Interviewer: The target is the chemotaxis protein CheX, from Gammaproteobacteria: MNIGPNEIGEIVASVWATMLGGELFALPGSIELEGELISGEIHMRGEDGFEGLVRIVASLPVAQAAARVMFTTDTPDDRDATDTIAELINMIGGNIKSLIAEDARLDLPKVMHGQPDTSADAAAIARADADFIAADHPFRVTLLRMR

The starting binder is an antibody Fv, numbered sequentially along each chain: VH: EVKLEESGGGLVQPGGSMKLSCAASGFNLKDYGMDWVRQSPEKGLEWVAEIGTKSFNYAIHYAESVKGRFTVSRDDSKSSVYLQMNSLRAEDTGIYYCSGNTQGYWGQGTLVTVSA VL: QVVLTQSPGIMSASPGEKVTITCSASSSVRLMYWFQQKPGTSPKLWIYSTSNLVSGVPARFRGSGSGTSYSLTISRMEAEDAATYYCQQYSGGIITFGGGTKLEIK

Folding the sequences together gives this model.
Amino acid sequence: MNIGPNEIGEIVASVWATMLGGELFALPGSIELEGELISGEIHMRGEDGFEGLVRIVASLPVAQAAARVMFTTDTPDDRDATDTIAELINMIGGNIKSLIAEDARLDLPKVMHGQPDTSADAAAIARADADFIAADHPFRVTLLRMR
Amino acid sequence: EVKLEESGGGLVQPGGSMKLSCAASGFNLKDYGMDWVRQSPEKGLEWVAEIGTKSFNYAIHYAESVKGRFTVSRDDSKSSVYLQMNSLRAEDTGIYYCSGNTQGYWGQGTLVTVSA
Amino acid sequence: QVVLTQSPGIMSASPGEKVTITCSASSSVRLMYWFQQKPGTSPKLWIYSTSNLVSGVPARFRGSGSGTSYSLTISRMEAEDAATYYCQQYSGGIITFGGGTKLEIK
């Protein structure tokens, strides 16, 4: 089952509208993610050895803007930002799972500042990326199928 | 595999001081905010302190019950978090855990006993 | 700060019974977390973001709720479910836990 940037775009837009509101712009191409970043990953594991990974890599201002809405705070702290990314990747991961592996289970989201280790990405059998602007700053959602 | 290991607990008299350590392995500590949580039979689980990442200027929060007496710190180059405890009271007795701020990783705890 | 009140403090259930543990918040929270703890071990994250089971948690567990009212439900009690359960939330720089519910097997 293939999911491309358009399908990721629709899922992210739906999650954004449901949880946050505000403007979200899908980008037609890749953009460099620079500055302070915060990332979330969620693994999907299913029958017959299926393994998938959904990743968000966001400029920190995106996570802070989302946290301001999600937790009704003007000054989101580290836990607000990490909880926001965890909730976003859980919702995005759940929607992607529903399209490609309904019987799979989602693991606990992992949230970290910076980028995760991407050295294993080259071993993926399928990959899709979608880039976005929210709160005037970029973020990327990546789907990897490992098995 | 992720591992958090607390150490430095023991017996101390009221008014005394003690420093706890939490050694992290299996992940890059610098990327995570970290917490201290304690447990006693009387109060159950009680959050003690939080220290954020460099991105948040290592911002610190304390529970009101320990503010002014406890100091949390981190040394990311040594993959360690610390809790300096001063002016200890009997009610500070408990098992002290370190944990990631997503609460998915917990150490096994170190016992602190404050007793004459 | 948000005060979490768990009910009941202690309960017993026979194998096969439905168990419901509640966590009431003094003000609205968005996310609730549940921990299971057995004697001599550290707490384990059991349910995250209100309703999501940690990998390896039996499907008989369910988390639910919103606003000020949250619950952990076991559809059919098993002996291994005997433990203490804590709810937990974060807001305003402060983490708070419920007082715990000790669940015993009859």

Where does it sit?

Designer: Across a helical face of CheX, where hydrophobic M70 and F71 adjoin an acidic stretch surrounding R79, and along target residues D107 to H113. All structures and outcomes here are computed predictions, not measurements.

Interviewer: With heavy G33L + light L31R + light S49Y, would it hold more firmly?

Designer: Yes, more firmly, by prediction, and this becomes the template. Heavy L33 packs against target D78, R79 and T82, where glycine only grazed D78. Light R31 keeps target F71 and adds salt bridges to D80 and D83, while light Y49 reaches M70, F71 and E87. Any of these may contribute.

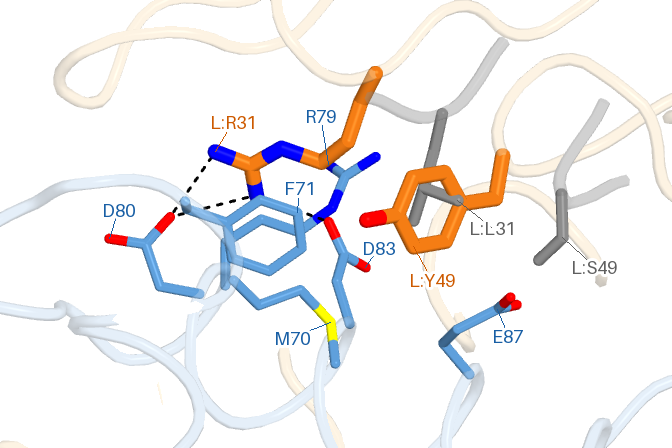
Light L31R + S49Y near target F71, D80 and D83, with old side chains gray, new ones orange and target residues blue. Throughout, dashed lines are the polar contacts of just the one model drawn; the discussion ignores those that don't recur across predictions.

Interviewer: Might heavy F56W + light V54Y bind more poorly?

Designer: Yes, much poorer binding is expected. Heavy W56 gains target Q64 and P76 but leaves H113, which also loses its hydrogen bond from heavy T53. Light Y54 rests against target L108, but light L45 loses that contact. The bulkier rings may disturb their neighbors.

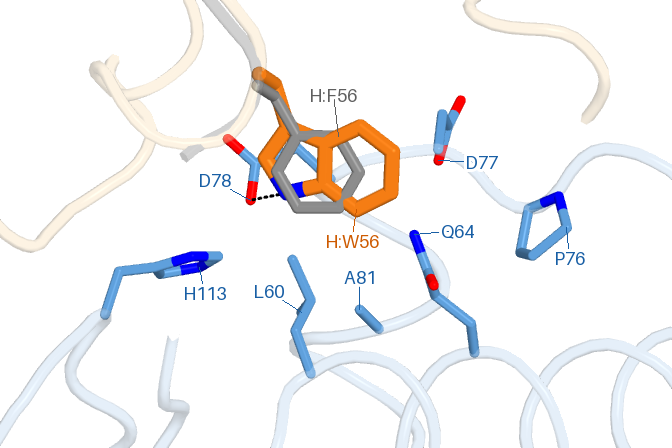
Heavy F56W near target L60, D78 and H113.

Interviewer: Evaluate heavy G104Y + light R31E + light Y48S: better, worse or equivalent?

Designer: A worse predicted binder. Light E31 loses the salt bridges, plausibly repelled by target D80 and D83, though light R30 takes them over. Light S48 gives up target N90 and P109, while heavy Y104 gains packing on L108.

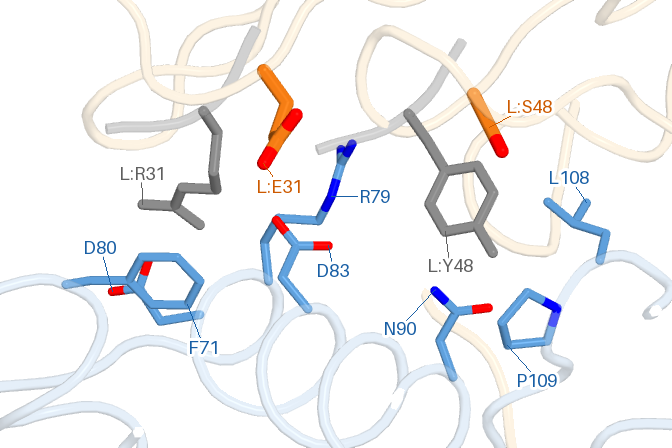
Light R31E + Y48S near target D80, D83 and L108.

Interviewer: Would heavy L33A + heavy F56R grip more firmly?

Designer: No, far less firmly in the prediction, with no reliable placement. Both swaps remove hydrophobic side chains from around target D78, a possible cause.

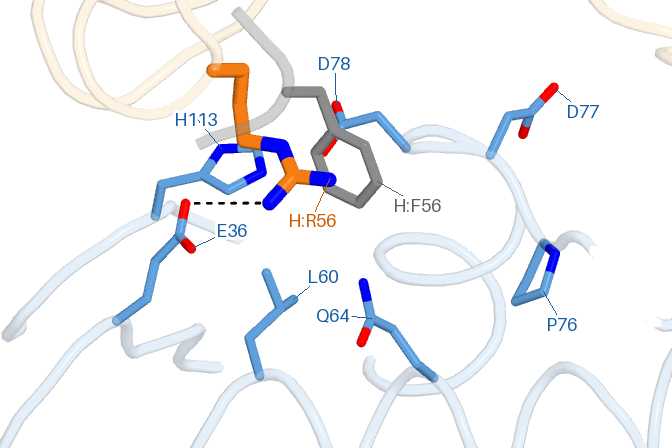
Heavy F56R near target L60, D78 and H113.

Interviewer: Might light Y90W + light I95W weaken binding?

Designer: Yes, weaker binding is expected. Both tryptophans lie against target R79, but light Y90's hydrogen bond to target D77 disappears, as does light R31's bridge to D80. Extra bulk seems a poor exchange.

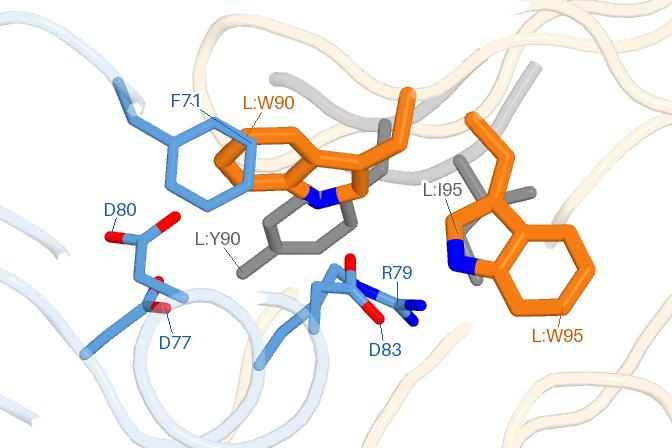
Light Y90W + I95W near target D77, R79 and D80.

Interviewer: How does light R31Y + light Y49S rate?

Designer: A far worse predicted binder. Light Y31 touches target E87 instead of bridging to D80 and D83, and light S49 is too short to cover M70 and F71.

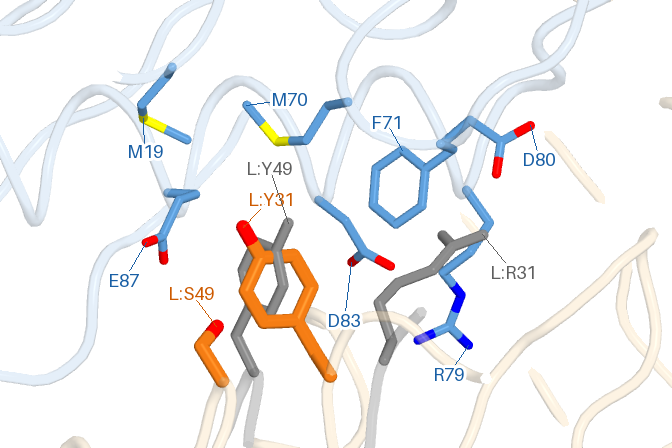
Light R31Y + Y49S near target F71, D83 and E87.

Interviewer: Would heavy Y105T + light R31Y + light Y90N hold tighter?

Designer: No, the predicted hold is far weaker and the placement uncertain. Heavy Y105 only brushed target K110, so losing light R31's charge and light Y90's bond to target D77 seems the likelier cause.

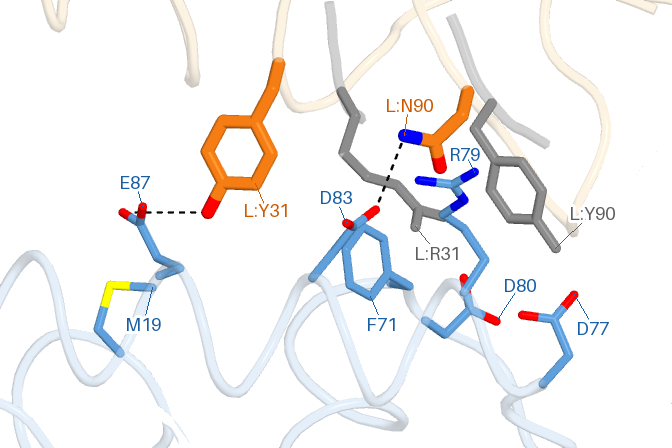
Light R31Y + Y90N near target D77, D80 and D83.

Interviewer: Might heavy D31E + light Y90N + light I95V bind less well?

Designer: Yes, poorer binding is expected. Heavy E31 and light V95 preserve their positions' contacts. Light N90 leaves target D77 and R79 to bond with D83, and light R31 loses D80, which casts suspicion on the tyrosine swap.

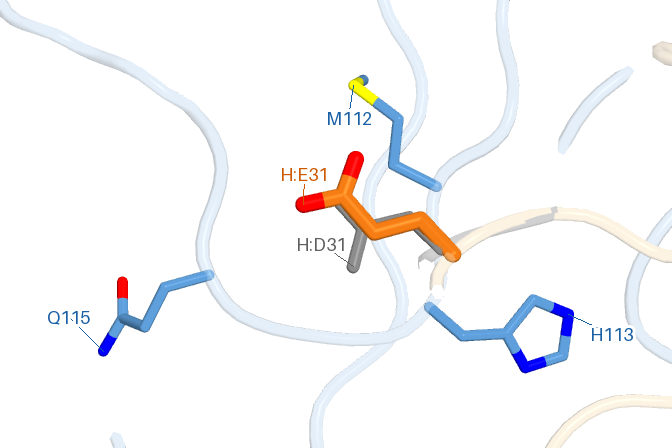
Heavy D31E near target M112 and H113.

Interviewer: Evaluate heavy F56L + light R31F + light N52S.

Designer: Far worse, by prediction, with no dependable pose. Light F31 cannot form salt bridges, and shortening light N52 may sacrifice its hydrogen bonds to target E87 and N90. Heavy F56's ring against target L60 is gone too.

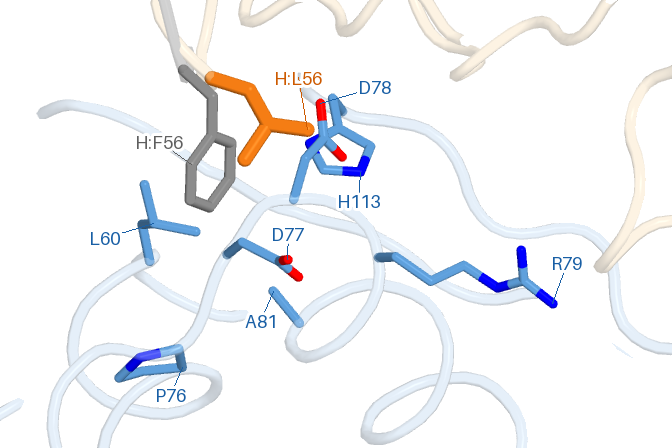
Heavy F56L, laid onto the template's pose, near target L60, D78 and H113.

Interviewer: Would heavy Y32T + heavy T102E + light Y90F hold more firmly?

Designer: No, much less firmly, as modelled. Heavy T32 loses target V111 and M112. Heavy E102 trades packing on target R79 and T82 for a like charge beside D83. Light F90 still meets R79 but lacks the hydroxyl that bonded to D77.

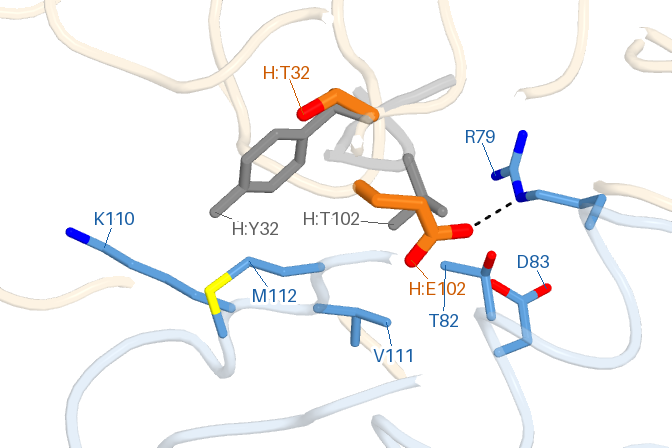
Heavy T102E + Y32T near target R79, D83 and M112.

Interviewer: Might the heavy F56N + light R31L variant bind more poorly?

Designer: Yes, far poorer binding is expected. Heavy N56 retains only target D78, losing L60, D77, A81 and H113. Light L31 keeps target F71 but has no charge to pair with the aspartates.

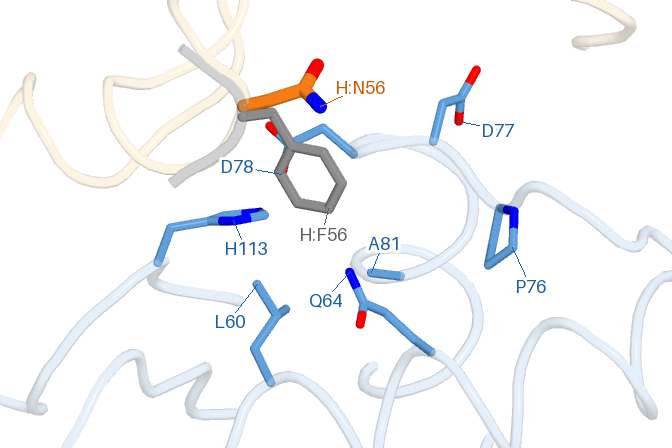
Heavy F56N near target L60, D78 and H113.

Interviewer: Is heavy F56L + heavy Y105R + light Y90P better, worse or equivalent?

Designer: Far worse in the prediction, and too uncertainly placed to read contacts. Removing the heavy F56 and light Y90 rings, both against target D77, may explain it.

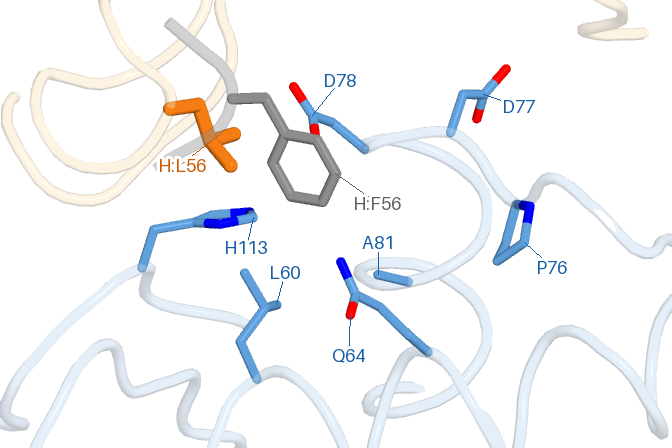
Heavy F56L near target L60, D77 and H113.

Interviewer: Would heavy D31A + heavy G52L + light S55R strengthen the hold?

Designer: No, a far weaker hold is predicted, without a trustworthy pose. Heavy D31 lay against target M112 and H113, light S55 bonded to D107, and heavy L52 might crowd D78. The cause remains unresolved.

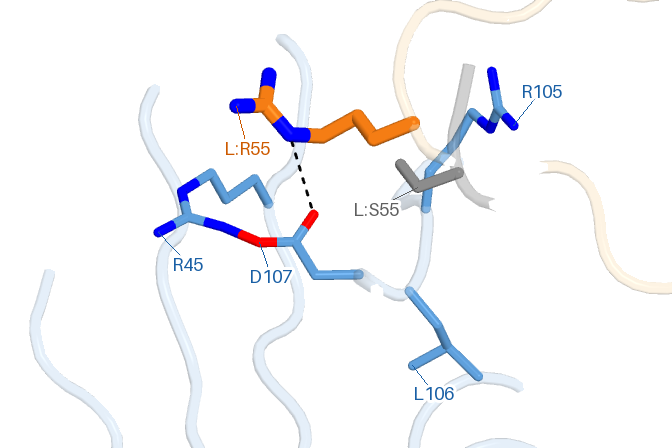
Light S55R near target R105 and D107.

Interviewer: Might heavy N101I + light Y49W bind more poorly?

Designer: No, it is expected to bind far better, and becomes the template. Light W49 keeps target M70, F71 and E87 and adds D83. Heavy I101 forfeits hydrogen bonds to the target backbone at P109 and V111, but heavy Q103 picks up V111 and heavy D35 bridges to R79. That rearrangement may matter, though neither swap is isolated.

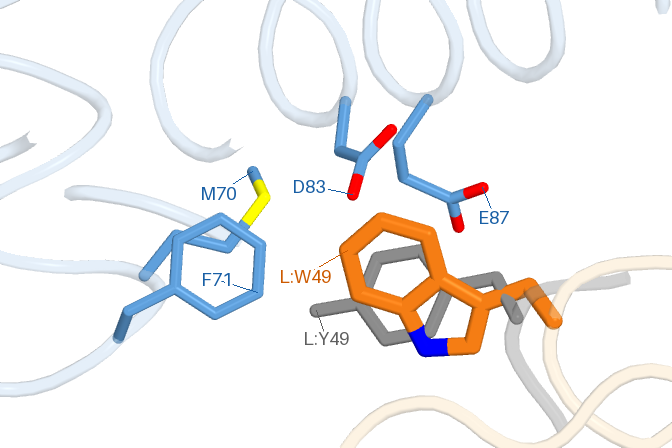
Light Y49W near target M70, F71, D83 and E87.

Interviewer: Evaluate heavy S55L + light R30G + light W49Y.

Designer: A better predicted binder, and the new template. Heavy L55 settles against target E36, L60 and H113, which serine hardly reached. Light G30 loses a hydrogen bond to target M70's backbone, and light Y49 gives up D83, so the leucine is a plausible but unproven source of the gain.

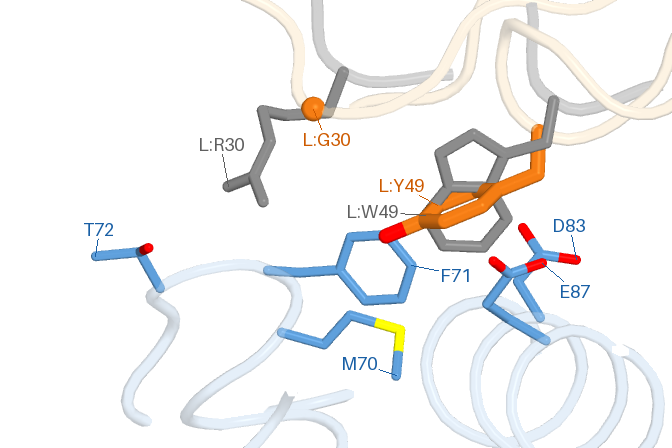
Light W49Y + R30G near target M70, F71 and D83.

Interviewer: Which design comes out best overall?

Designer: That one, predicted to bind far better than the start, with a confidently modelled interface. It carries heavy G33L + S55L + N101I and light R30G + L31R + S49Y: VH: EVKLEESGGGLVQPGGSMKLSCAASGFNLKDYLMDWVRQSPEKGLEWVAEIGTKLFNYAIHYAESVKGRFTVSRDDSKSSVYLQMNSLRAEDTGIYYCSGITQGYWGQGTLVTVSA VL: QVVLTQSPGIMSASPGEKVTITCSASSSVGRMYWFQQKPGTSPKLWIYYTSNLVSGVPARFRGSGSGTSYSLTISRMEAEDAATYYCQQYSGGIITFGGGTKLEIK

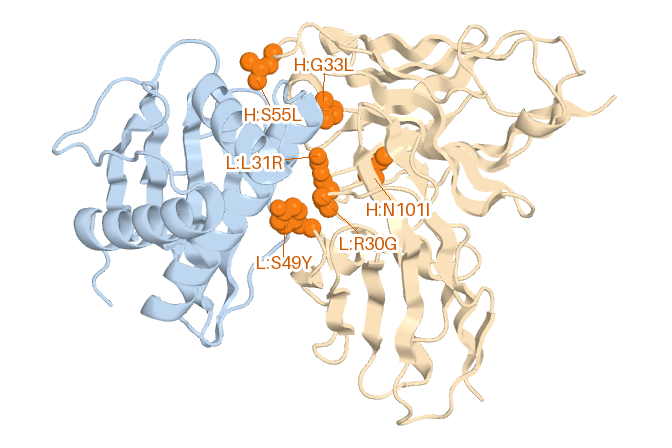
The final complex, target pale blue and binder pale orange, with side chains that differ from the start as orange spheres.

Interviewer: What does CheX want from a binder?

Designer: The predictions favor matched charges: light R31 against target D80 and D83, and heavy D35 and E50 against target R79. They favor tyrosine or tryptophan at light 49 over target M70 and F71, and hydrophobic heavy L33, L55 and F56 around target L60, D78 and H113. Hydrogen bonds complete the fit, from light Y90 to target D77, light Y48 and N52 to target N90, and heavy Q103 to target V111.

They argue against adding acids near target D83, or replacing light R31, light Y90 or heavy F56. Every variant doing so fares worse, though always with other swaps alongside.